User: The target is a phosphohistidine phosphatase from Bacteroidota: MVASNKTKQLFIIRHAKSSWDSPTIKDFDRPLNNRGLNDAPEMGRRLFERKINPDFIIASEANRAKTTAMLIAKEINFPIEKINFSKETYHSSVREMIKLINQIDNEYSTVFLFGHNPTFTELAEYLCDDAYGTLPTCGIVGIELTVDSWQYVSASCGKEIYFDYPKKG

The starting minibinder is: NVDEAADIAQAIHDTLAANRSAEELRELLRAMRAERRARGGGGTSLADIVSRFLISQLQDYLSMLRDEAGDDSEDDDDYFHHHQ

Here is the predicted structure of the unmutated complex.
Amino acid sequence: MVASNKTKQLFIIRHAKSSWDSPTIKDFDRPLNNRGLNDAPEMGRRLFERKINPDFIIASEANRAKTTAMLIAKEINFPIEKINFSKETYHSSVREMIKLINQIDNEYSTVFLFGHNPTFTELAEYLCDDAYGTLPTCGIVGIELTVDSWQYVSASCGKEIYFDYPKKG
Amino acid sequence: NVDEAADIAQAIHDTLAANRSAEELRELLRAMRAERRARGGGGTSLADIVSRFLISQLQDYLSMLRDEAGDDSEDDDDYFHHHQ
Repeated sequence: MVASNKTKQLFIIRHAKSSWDSPTIKDFDRPLNNRGLNDAPEMGRRLFERKINPDFIIASEANRAKTTAMLIAKEINFPIEKINFSKETYHSSVREMIKLINQIDNEYSTVFLFGHNPTFTELAEYLCDDAYGTLPTCGIVGIELTVDSWQYVSASCGKEIYFDYPKKG
Repeated sequence: NVDEAADIAQAIHDTLAANRSAEELRELLRAMRAERRARGGGGTSLADIVSRFLISQLQDYLSMLRDEAGDDSEDDDDYFHHHQ
């Protein structure tokens, strides 16, 4: 009963707003802008107030996603050194993201995943069988998955339980 | 190969941003998103990877331009159906 009864929850988080001030910086290294540096802690505070706590965080290694993950982790008191940084979250396809998700250890029940559009919008649509348009920067979609194991995450196995973004309120 | 796709997309983005208005870029982004949805979007070819990078770069760039103009439109307005 207890070992098999926790639903899996996945929170998909698009990085916060990024800077275009430095024309010679590669995409991988492009940092957050001032708006993004303010938005990410704010969204972390909202998660903290809602008592939304991950037991595992996966984040893209790209500067803007990494910084977003670290700023949010700080606000929710998640140890920054425990964030799992992955190249596979940097502009991979939905199929590649599902493969990554299928490898998450089943001891984890609530996972935060930080990355990039268009893939993250498409991933939310794939899991919830719904149309999302465009997930905003620093937008957060919380998905309750109807599976007992991350290895069974697949199309239409999720239900949106949370959606927020900086300007929503 | 991902790094190559990112470099190609960056070069395309920089050329577009230097030569097109924000409105033209928004129309291109809408067309690219529509085409990607029609094709499924899950490919692993160089063209598919470049497309993902370019869409992301255009979205990020246009979002920054809206903030500079004080305009809240489009990025936030495109998230619809269950959130309007």

Where do they meet?

Expert: All structures and outcomes here are computed, and no affinity is measured. The binder's third helix crosses a basic site containing target R14, K17, R30 and R64, beside W20 and H91. Its second helix meets target E122 and E125, and its tail lies along target Y132, L135 and F163. Each variant is compared with the template, the best design so far.

User: Will S63A let the binder engage the target more strongly?

Expert: No, less strongly, by prediction. Binder S63, in the third helix, hydrogen-bonds to target K17. Alanine only brushes K17 and T137, so the missing hydroxyl probably explains the loss.

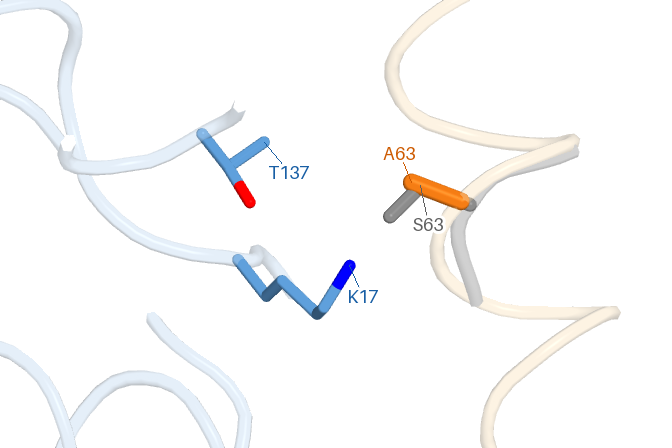
S63A near target K17 and T137, with the old side chain gray, the new one orange and target residues blue. In every panel, a dashed line is a polar contact in that particular model; only those that persist from model to model count as bonds in the text.

User: Would Y79L/F80Y in the tail help or hurt?

Expert: Neither is predicted. Position 79 gives up target Y132, L135 and F163, while Y80 takes over Y132 and F163 and hydrogen-bonds to target E160. One aromatic seems to stand in for another.

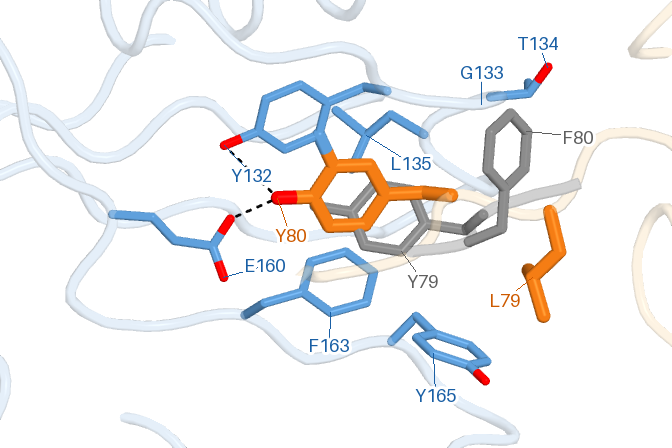
Y79L/F80Y near target Y132, F163 and Y165, with the old binder overlaid on the new pose.

User: How should D76V rank against the template?

Expert: Above it in predicted binding, so it becomes the template. Tail residue D76 rests against target Y165, whereas valine has no lasting contact. Binder F53 and F80 gain packing on target D27 and F163 respectively, but the contacts offer no direct explanation.

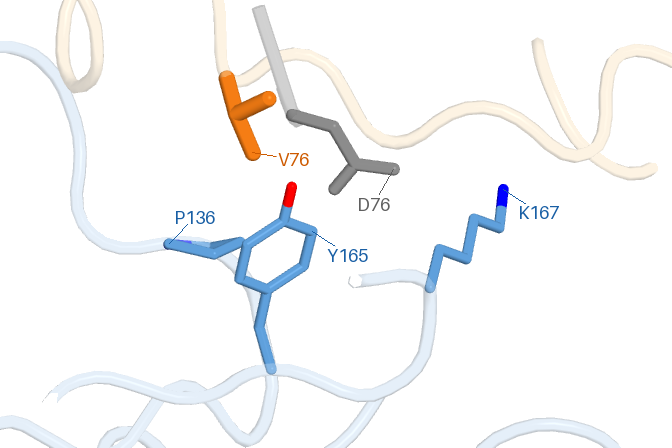
D76V near target P136, Y165 and K167.

User: Will R36A/D78Q strengthen binding?

Expert: No, predicted binding is about the same. The second helix loses R36's salt bridge to target E122 and its packing on P118, while position 78 only grazes the target either way. That salt bridge appears dispensable.

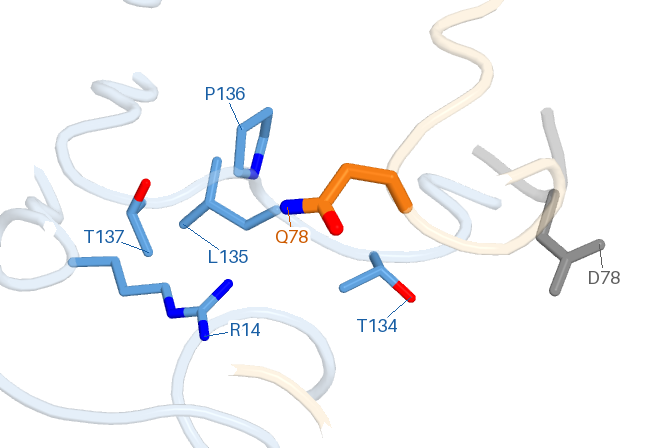
D78Q near target T134, L135 and P136, with the old binder overlaid on the new pose.

User: Would D71N help or hurt?

Expert: It is predicted to hurt. Binder D71, just past the third helix, only skims target K167, and asparagine makes no stable contact. Lost charge attraction is possible, but so faint a contact explains little.

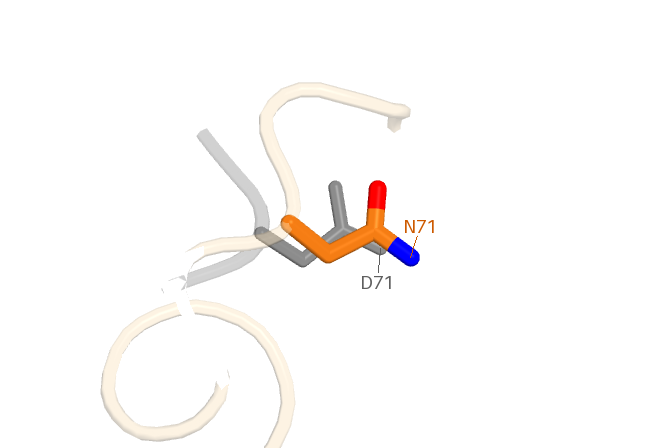
D71N, with no target residue close enough to draw.

User: Where does D60Y rank?

Expert: Far below the template in predicted binding. Binder D60, in the third helix, forms salt bridges with target R14, R30 and R64 and packs against W20. With tyrosine, the complex cannot be modelled reliably. A bulky neutral ring probably neither fits among these arginines nor balances their charge.

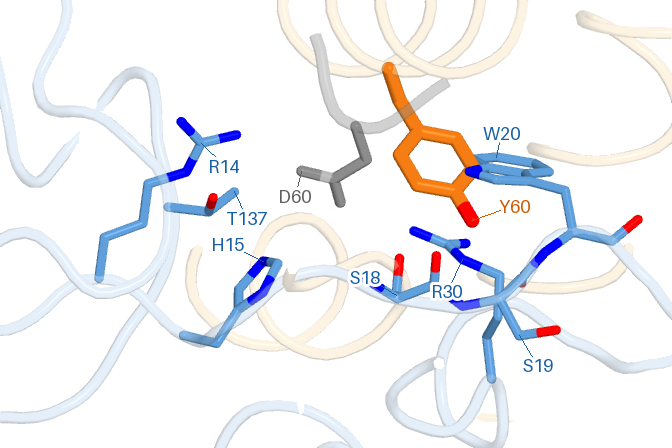
D60Y overlaid on the earlier pose, near target R14, W20 and R30.

User: Will R52V make the binder hold more tightly?

Expert: No, about as tightly, in the prediction. Binder R52, in the third helix, hydrogen-bonds to the backbone of target H91 and lies along H91, S92, S93 and P118. Valine keeps only P118, suggesting that the long reach is optional.

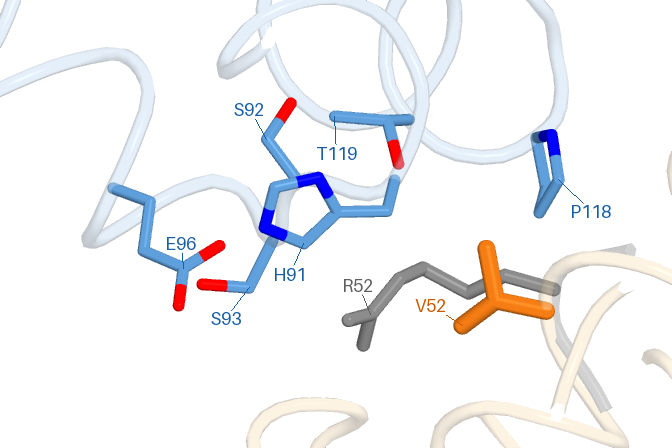
R52V near target H91, S92, S93 and P118.

User: Would S56E/Q59E help or hurt the interaction?

Expert: The pair is predicted to help and joins the template. Both original third-helix residues hydrogen-bond to target N117. E56 reaches further, forming a salt bridge with target R64 and hydrogen bonds with H15, H91 and H116, despite the like charge of D27 nearby. E59 keeps the N117 bond and adds a salt bridge to target R14. Carboxylates plausibly suit a site built to receive phosphate, though neither substitution is tested alone.

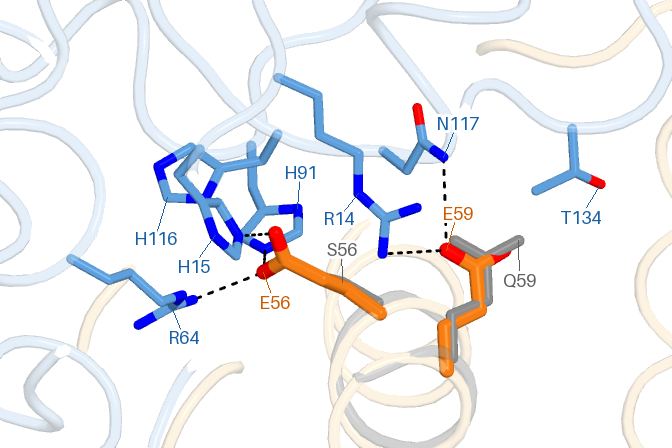
S56E/Q59E near target R14, H15, R64, H91, H116 and N117.

User: How does D78V rank?

Expert: Level with the template, as modelled. Tail residue D78 now rests on target G133, while valine merely brushes T134 and Y165. This position seems to contribute little.

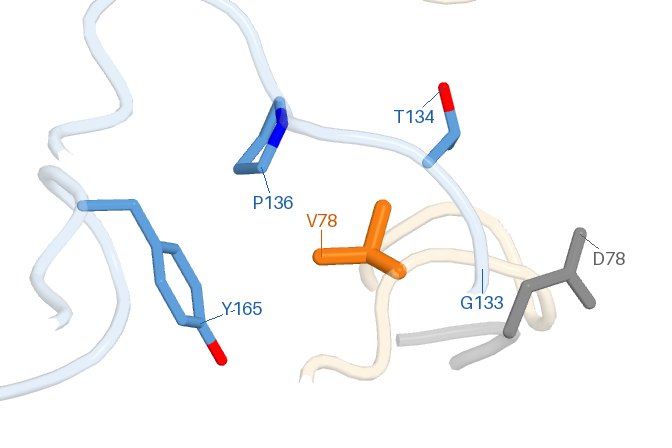
D78V near target G133, T134 and Y165.

User: Will E56F/M64L increase affinity?

Expert: No, predicted affinity falls sharply. Binder L64 packs on target W20 as methionine does. F56 contacts target D27, H116 and N117 but loses the R64 salt bridge and the histidine hydrogen bonds. That is the likelier cause, although the substitutions are not separated.

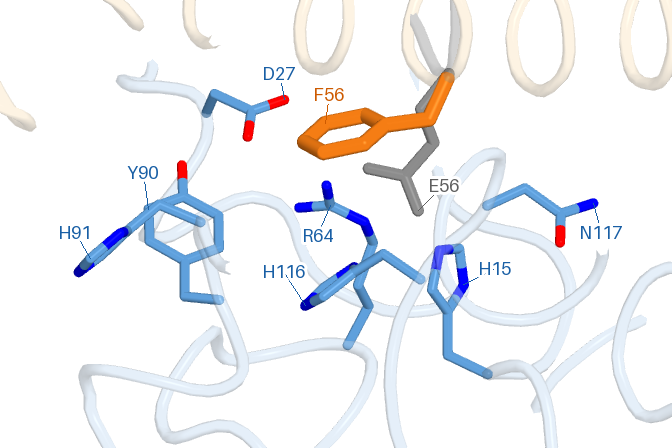
E56F near target H15, D27, R64, H116 and N117.

User: Would R36S/G41I help or hurt?

Expert: It helps in the prediction, and both substitutions are carried forward. Binder S36 trades the salt bridge with target E122 for a hydrogen bond. In the following loop, G41 hardly reaches E122, whereas I41 packs on target V94, R95 and Y126 and makes backbone hydrogen bonds with V94 and R95. This new foothold may explain the gain, but neither substitution is isolated.

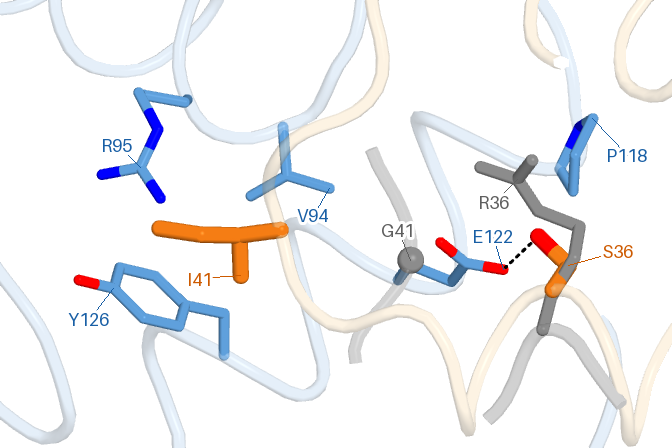
R36S/G41I near target V94, R95, E122 and Y126, with the old binder overlaid on the new pose.

User: Where should F53L/D77E be placed?

Expert: Level with the template in predicted binding. In the third helix, L53 retains packing on target Y90 and H91 but loses D27. In the tail, E77 loses D77's backbone hydrogen bond to target T134. Neither lost contact looks essential.

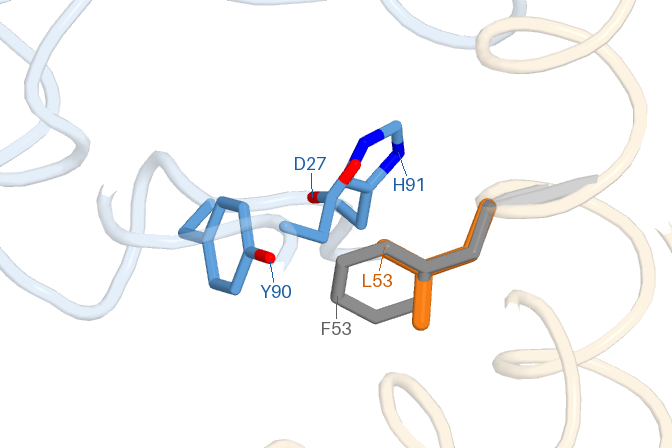
F53L near target D27, Y90 and H91.

User: Will R37H/E56L give a stronger interaction?

Expert: No, a much weaker one is predicted. Binder R37, in the second helix, forms a salt bridge with target E125 and a hydrogen bond to the G133 backbone, while histidine scarcely reaches E125. L56 only packs on target H116, abandoning the glutamate's polar network, including salt bridges to R14 and R64. Either loss could matter, though this echoes the E56F variant.

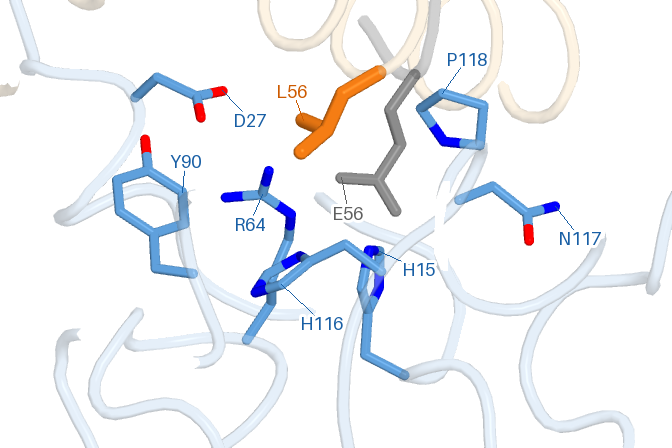
E56L near target H15, R64, H116 and N117.

User: Would Y79W/F80M help or hurt?

Expert: Neither, really, as computed. The tail residues exchange roles: W79 covers target Y132, L135, V141 and F163, which F80 occupies in the template, and M80 takes Y79's place on target Y165. The patch apparently accepts a ring from either position.

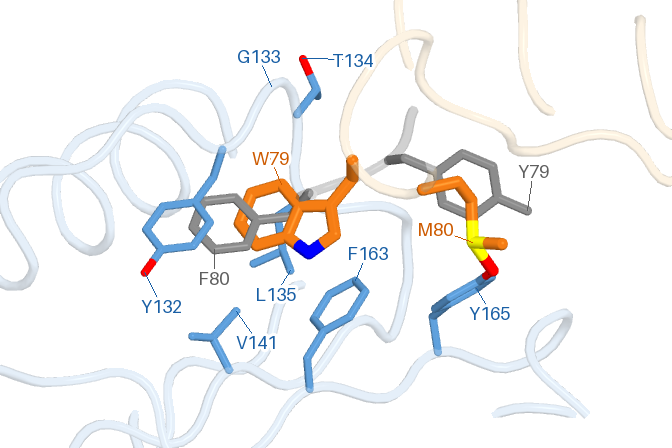
Y79W/F80M near target Y132, L135, V141, F163 and Y165.

User: How does F53L/F80V compare?

Expert: It is predicted to be level with the template. Binder L53 again keeps target Y90 and H91. V80 loses the phenylalanine's packing and its backbone bond to target T134, only grazing Y132. The contacts do not explain this tolerance, which suggests that the tail's packing is not decisive.

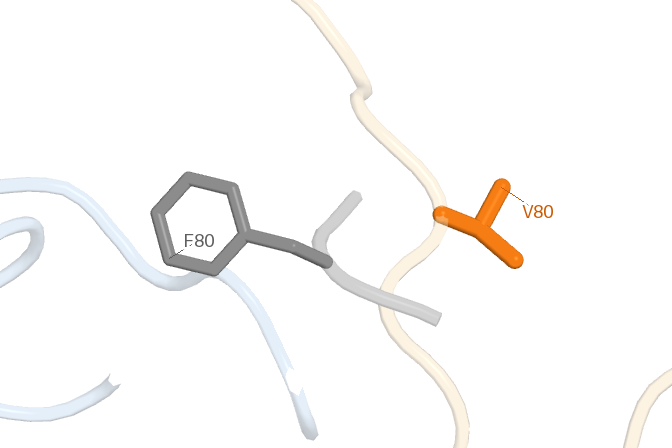
F80V, with the old binder overlaid on the new pose and no target residue close enough to draw.

User: Will G43S tighten binding?

Expert: No, predicted strength stays about the same. Both glycine and serine at this binder loop position just skim target S93. Binder I41 gains a backbone hydrogen bond to S93, without evident benefit.

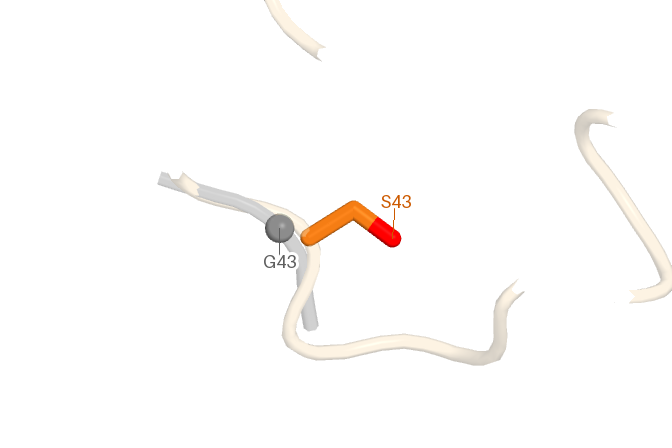
G43S, with no target residue close enough to draw.

User: Which design is best overall?

Expert: The template carrying R36S/G41I/S56E/Q59E/D76V, whose interface is modelled with confidence and whose predicted binding far exceeds the start's: NVDEAADIAQAIHDTLAANRSAEELRELLRAMRAESRARGIGGTSLADIVSRFLIEQLEDYLSMLRDEAGDDSEDVDDYFHHHQ

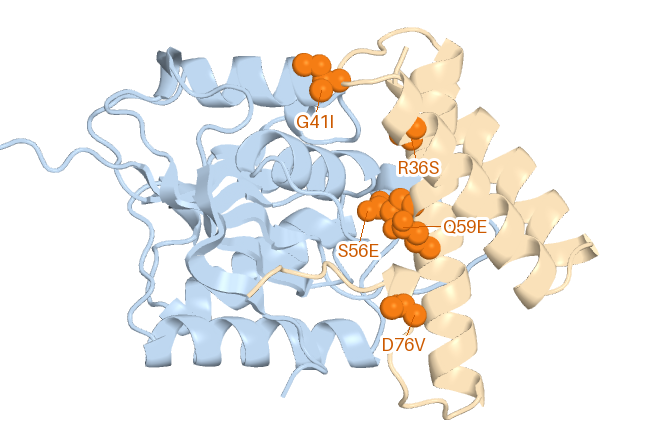
The final complex, with the target pale blue, the binder pale orange and side chains that differ from the start as orange spheres.

User: What does this target want from a binder?

Expert: The predictions chiefly favor an acidic helix face, with binder E56, E59 and D60 meeting the target's arginines and histidines, and a hydroxyl at 63 for target K17. They also favor I41 against target V94, R95 and Y126, together with S36, plus V76 and D71 for less clear reasons. Binder R37 is worth keeping opposite target E125, although its role is not isolated. Binder Y61 and M64 pack on target W20, but their importance is unsettled.

Binder positions 43, 52, 53 and 77 to 80 tolerate the substitutions tried. The main thing to avoid is a hydrophobic or aromatic replacement for the carboxylate at 56 or 60, since every such variant has far weaker predicted binding.